Designing a minibinder for a Deinococcus metal-sensitive regulator

Our target is a metal-sensitive transcriptional regulator from Deinococcus. The site is a largely helical surface, mixing hydrophobic and charged side chains, that runs out to the end of the chain shown.

Here is the target: MSDDRQPEVDLTTKHLDPDVLKGLQNRLSRVEGHVRGVNKMIESGSPCDLVLVQLSAIKAAIVKVEGILLEDHIDSCVIPAVQAGQGEAAVKSLKKALQKLL

And here is our starting binder, 76 residues with two helices facing the site: DNEYLREIYRLLAELYDRIREENAEAVERLAAAARSAGGDDGDSIIEYLADAIAQNNSMLEVLYRIIRRIAELIRQ

Every structure and outcome you will see is a computer prediction of binding, with nothing measured. Mutations are always in the binder, and each variant is compared with the template, meaning the best design so far.

1. We begin with p.Leu63Arg, in the second helix, where the leucine only grazes the target's Leu70. This probably impairs binding severely, so we discard it. The model cannot settle on a placement for the binder. Perhaps a charge is unwelcome beside this hydrophobic surface, or the leucine supports the binder's own fold.

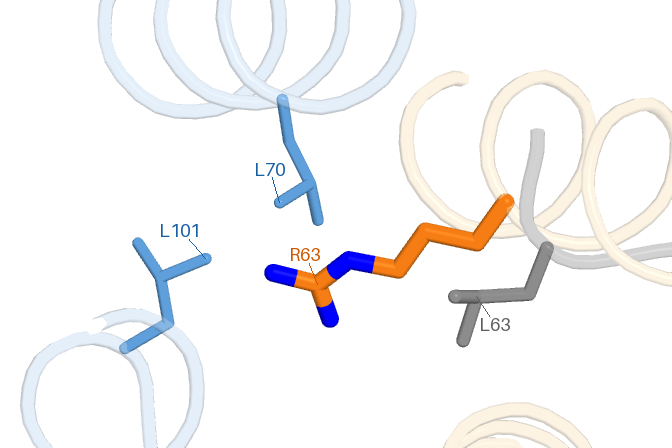
Here is p.Leu63Arg near target Leu70 and Leu101, with the old side chain gray, the new one orange and target residues blue. The close-ups each come from a single predicted structure, whose polar contacts are dashed; the text counts only contacts that most of the models share.

2. Next, p.Ile66Tyr replaces a second-helix isoleucine resting against the target's Glu71 and Ile74. The model reports greatly impaired binding, and the template stays. No reliable arrangement emerges, possibly because the aromatic ring is too bulky for this spot.

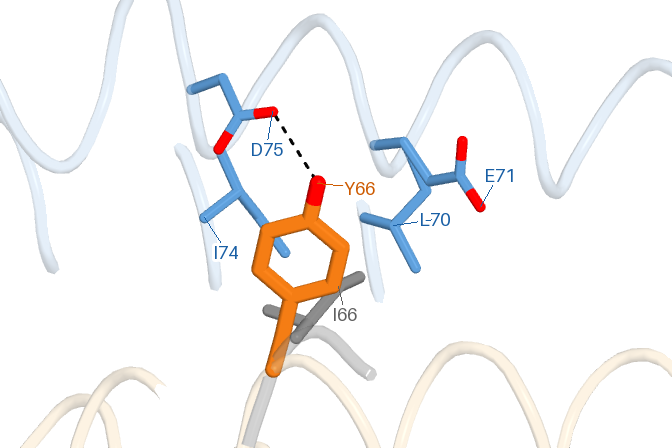
We see p.Ile66Tyr with target Leu70, Glu71, Ile74 and Asp75.

3. Take p.Ala31Glu, at a first-helix position with no lasting target contact. Predicted affinity holds roughly steady, and we keep the alanine. The glutamate finds no partner either, which likely explains the indifference.

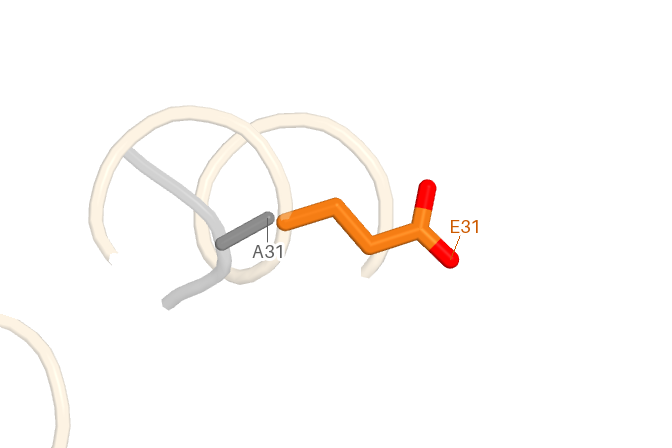
This is p.Ala31Glu, with no target residue near enough to draw.

4. Now consider p.Leu15Tyr/p.Tyr48Leu/p.Val62Ile. In the first helix, Leu15 touches the target's Leu102. In the second, Tyr48 lies against target Ser56 and hydrogen-bonds to Lys59, while Val62 meets target Gly67. The computed verdict is a loss, so none is kept. Tyr15 shifts to target Leu98 and Leu101, Ile62 stays on Gly67, and Leu48 loses touch altogether. Binder Ile8 also leaves target Val91. The lost contacts may be responsible, but we cannot single out one mutation.

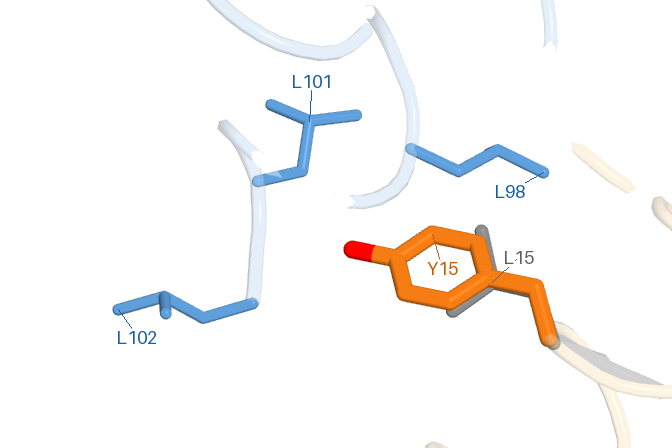
The view shows p.Leu15Tyr with target Leu98, Leu101 and Leu102.

5. In p.Glu7Arg/p.Leu15Phe, both mutations fall in the first helix. Glu7 touches the target's Val91 and forms a salt bridge with its Lys95; Leu15 rests on its Leu102. We expect the complex to be about as strong as before, and the template stands. Arg7 keeps Val91 and pairs with target Glu88, while Phe15 spreads across target Leu98, Leu101 and Leu102. Binder Tyr4 loses Val91, so gains and losses may cancel.

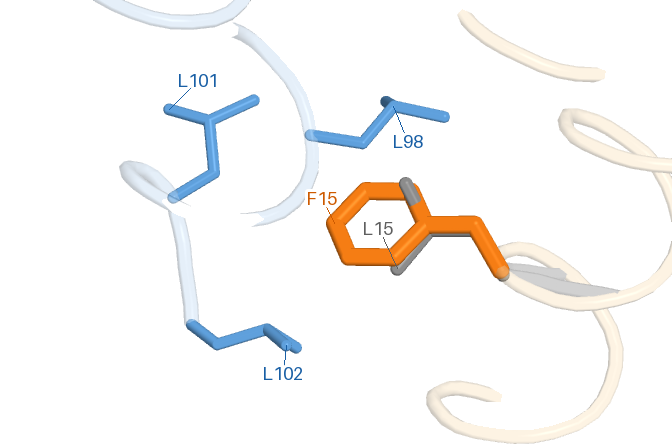
Here p.Leu15Phe appears beside target Leu98, Leu101 and Leu102.

6. We turn to the binder's two ends with p.Tyr4Phe/p.Leu73Asp. Tyr4 nestles among the target's Val82, Gly87, Glu88 and Val91, and Leu73 covers its Ile79. The pair probably impairs binding and is dropped. The binder has no dependable placement. A charged aspartate facing isoleucine is a plausible cause, though the missing tyrosine hydroxyl could also matter.

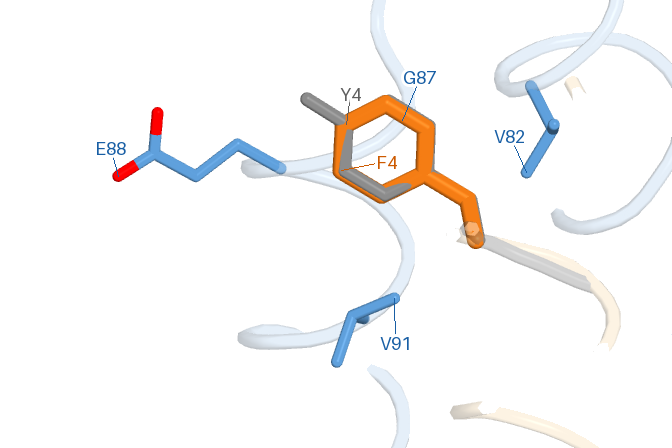
We see p.Tyr4Phe among target Val82, Gly87, Glu88 and Val91.

7. Then comes p.Leu11Tyr/p.Met59Tyr/p.Arg65Tyr. Leu11, in the first helix, leans on the target's Lys95. In the second, Met59 lies across target Val63, Glu66 and Gly67, and Arg65 pairs with target Glu71. The model returns weaker binding, so we keep the template. The docking becomes uncertain; the rings may crowd the interface, but their effects cannot be separated.

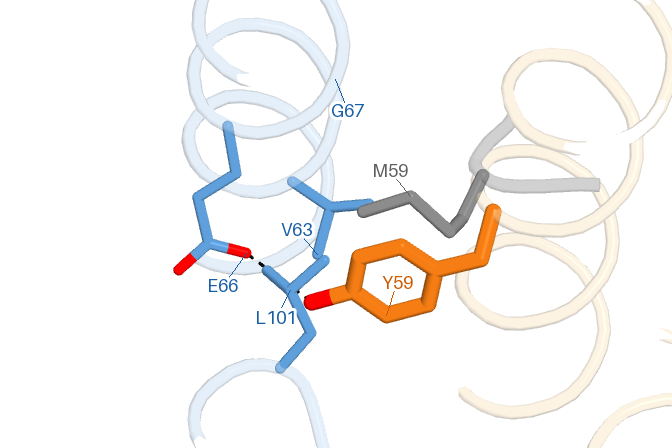
This is p.Met59Tyr with target Val63, Glu66, Gly67 and Leu101.

8. With p.Leu15Lys, we revisit the leucine touching the target's Leu102. Predicted affinity goes up, and this becomes the template. The lysine lies along target Leu98 and hydrogen-bonds to the backbone of Leu98 and Leu101. Its amino group likely suits the carbonyls exposed where the target's helix ends, which neither ring tried here engages. Binder Ile19 and Met59 also pick up target Leu102 and Leu101, respectively, while binder Ser44 and Tyr48 lose hydrogen bonds.

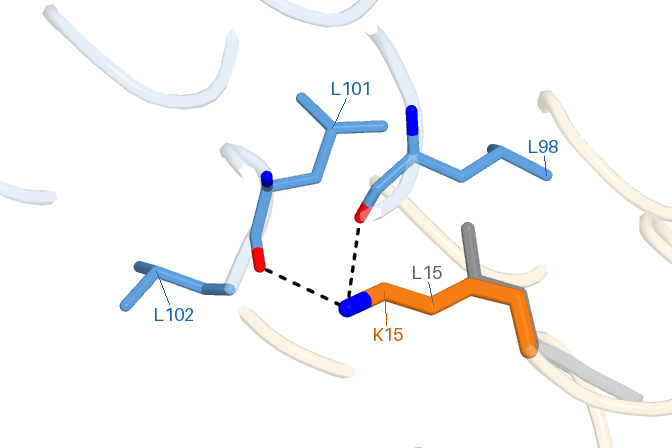
The view shows p.Leu15Lys with target Leu98, Leu101 and Leu102.

9. Consider p.Arg65Gly, at the arginine that forms a salt bridge with the target's Glu71. The computed verdict is neutral, and we retain arginine. Glycine makes no lasting contact, suggesting that this bridge contributes little.

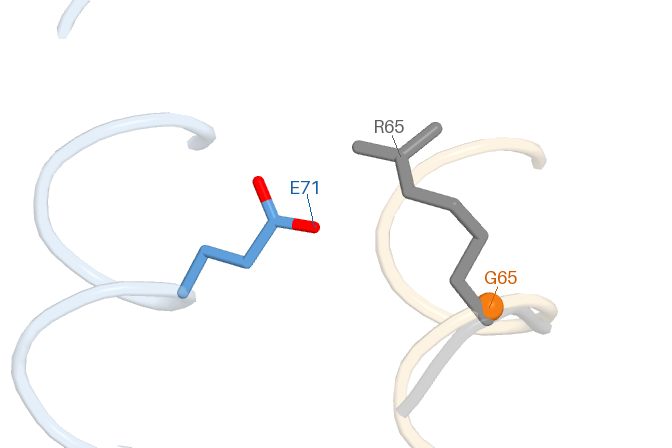
Here is p.Arg65Gly beside target Glu71.

10. Now we try p.Glu7Arg alone; in this template, the glutamate touches just the target's Val91. It is expected to strengthen the complex, and we carry it forward. Arginine keeps Val91 and adds a salt bridge to target Glu88, the likely benefit. In variant 5 it came with Phe15 and a Glu7 salt bridge to give up, which may explain the difference.

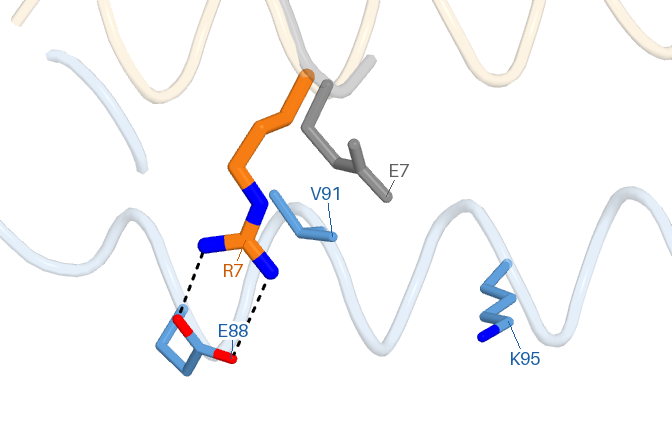
We see p.Glu7Arg with target Glu88, Val91 and Lys95.

11. Along the second helix, we have p.Asp51Asn/p.Asn56Leu/p.Ser58Thr. Asp51 touches and hydrogen-bonds to the target's Ser56, binder Asn56 has no regular partner, and Ser58 brushes target Lys64. Together they probably improve binding, and all enter the template. Asn51 keeps target Ser56, reaches Ala57 and hydrogen-bonds to the backbone of Val53, something an amide can do and a carboxylate cannot. Thr58 settles against target Val63 and Lys64, while Leu56 skims Leu102. Binder Gln55 also regains a backbone hydrogen bond to target Ser56. The credit belongs to the group.

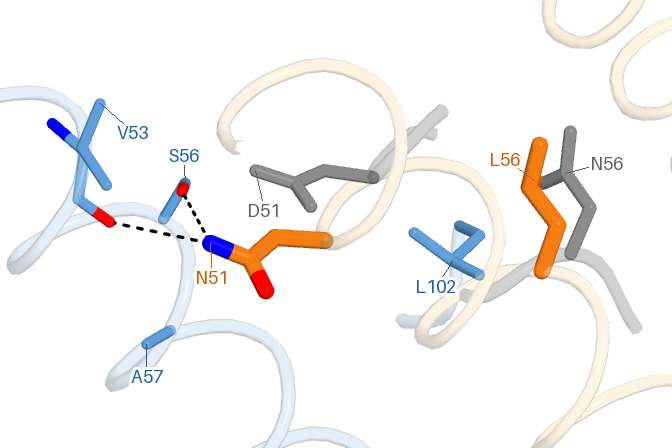
Here are p.Asp51Asn and p.Asn56Leu with target Val53, Ser56, Ala57 and Leu102.

12. Next is p.Lys15His/p.Tyr48Met/p.Gln55Leu. Lys15 now hydrogen-bonds to the target's backbone at Leu98, Leu101 and Leu102. Tyr48 rests on target Val53 and Ser56. Gln55 bonds to that serine's backbone and touches target Lys59, Ala60 and Val63. The model predicts much weaker binding, so the template stays. His15 merely touches Leu98, Met48 moves to target Leu52 and Val53, and Leu55 keeps only the packing. The vanished backbone hydrogen bonds are the likely cost, though no mutation is isolated.

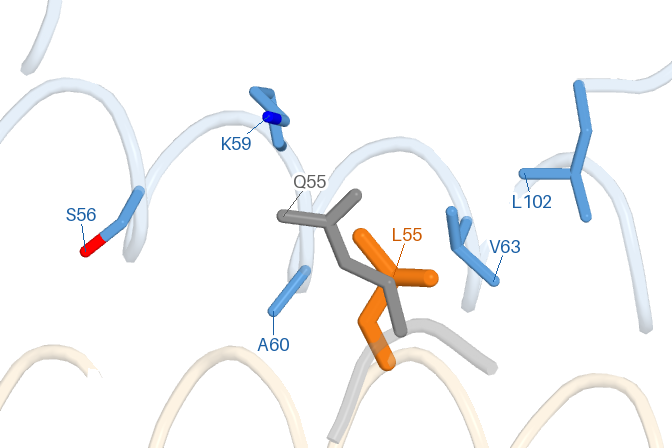
This is p.Gln55Leu with target Ser56, Lys59, Ala60, Val63 and Leu102.

13. In p.Asn23His/p.Ile66Glu, the first-helix asparagine has no lasting target contact, while the isoleucine meets target Leu70, Glu71 and Ile74. Modelled affinity rises, giving us a new template. His23 makes no lasting contact either. Binder Glu66 keeps Ile74 but sits near the like charges of target Glu71 and Asp75. Binder Val62 gains target Leu70 and Glu71, and binder Arg69 gains Ile79 while losing its bridge to Glu71. Repacking may help, but the contacts do not really explain this result.

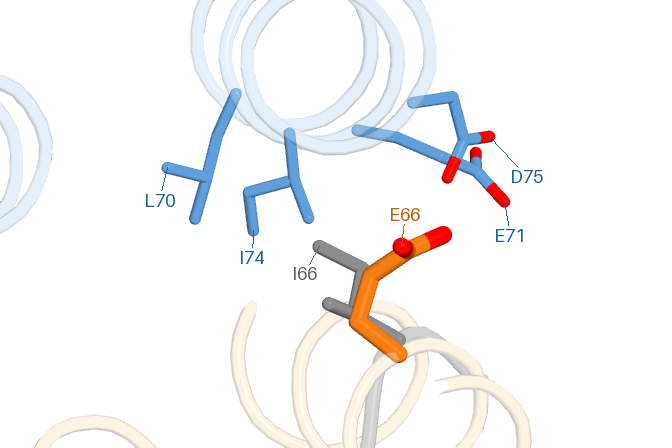
We see p.Ile66Glu with target Leu70, Glu71, Ile74 and Asp75.

14. Take p.Glu28Ala, where the first-helix glutamate does not engage the target. The computed verdict is neutral, and glutamate stays. Alanine is equally uninvolved, so this charge seems unimportant to the interface.

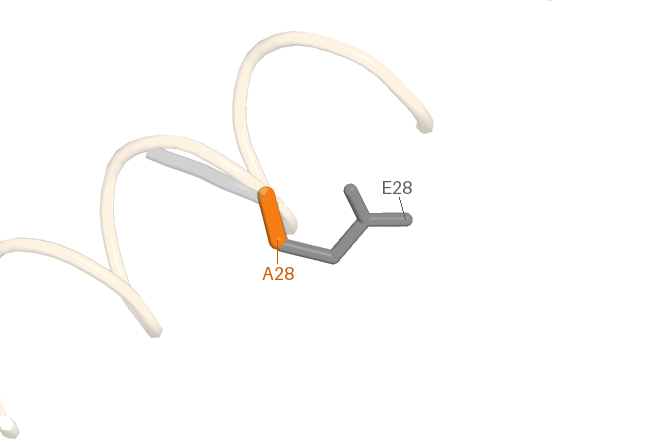
Here is p.Glu28Ala, with no target residue close enough to show.

15. With p.Ile46Val, we shorten a second-helix residue that has no regular target partner. We expect an essentially unchanged complex and keep the isoleucine. Valine has no partner either, and the missing carbon appears tolerated.

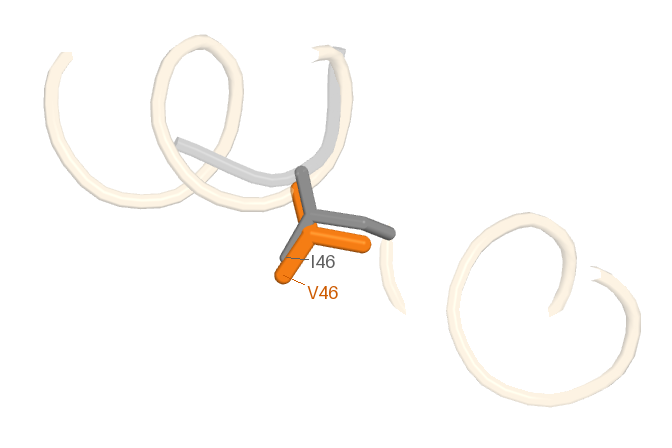
This is p.Ile46Val, too far from the target for any of its residues to be drawn.

16. Near the start of the first helix, p.Glu3Pro replaces a glutamate without lasting target contacts. It probably makes little difference to binding, and we leave it out. Proline also stays clear of the target, and is often tolerated in a helix's first turn.

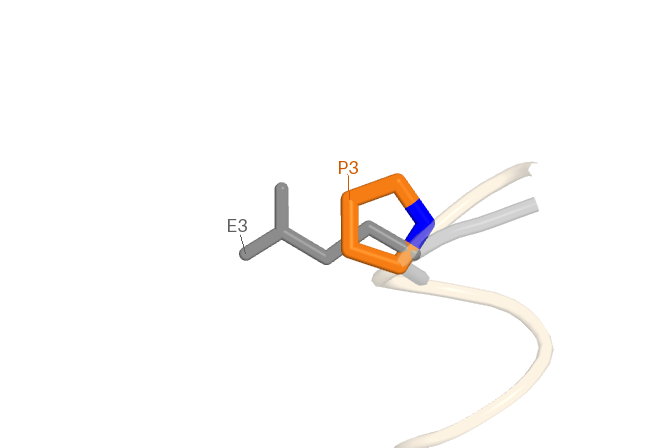
The view shows p.Glu3Pro, with no target residue within drawing range.

Our best design is therefore variant 13, carrying p.Glu7Arg/p.Leu15Lys/p.Asn23His/p.Asp51Asn/p.Asn56Leu/p.Ser58Thr/p.Ile66Glu. It is predicted to bind far better than the starting design, through a confidently modelled interface.

Here is its sequence: DNEYLRRIYRLLAEKYDRIREEHAEAVERLAAAARSAGGDDGDSIIEYLANAIAQLNTMLEVLYREIRRIAELIRQ

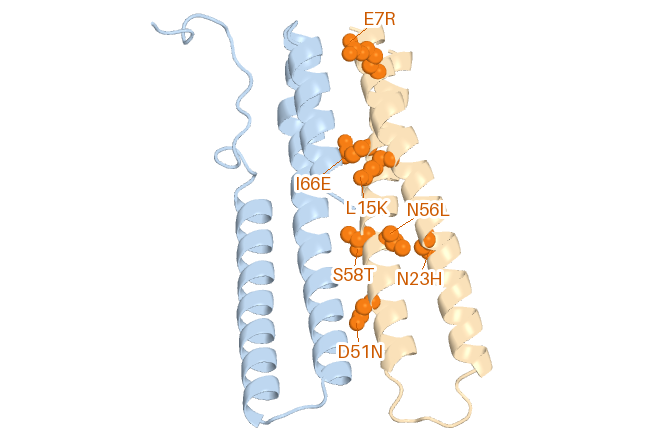
The whole final complex shows the target in pale blue, the binder in pale orange and the changed side chains as orange spheres.

So what does this target want? In the binder's first helix, the predictions favor hydrophobic packing from Tyr4, Leu5, Ile8, Leu11 and Leu12 across the target's Ile74 to Leu98 stretch. The clearest individual gains are arginine at 7, facing target Glu88, and lysine at 15, bonding to the target's terminal backbone.

In the second helix, they favor amides at 51 and 55 around target Ser56, threonine at 58, and the retained Tyr48 and Met59, although that evidence comes from grouped mutations. Binder Val62 sits over target Gly67, and Ile70 and Leu73 cover target Ile79. Glutamate at binder position 66 is favored only as tested, alongside His23.

The predictions argue against arginine at binder position 63 and tyrosine at 66 and, less directly, against aspartate at 73, added tyrosines at 11, 59 and 65 together, or giving up the backbone hydrogen bonds from 15 and 55.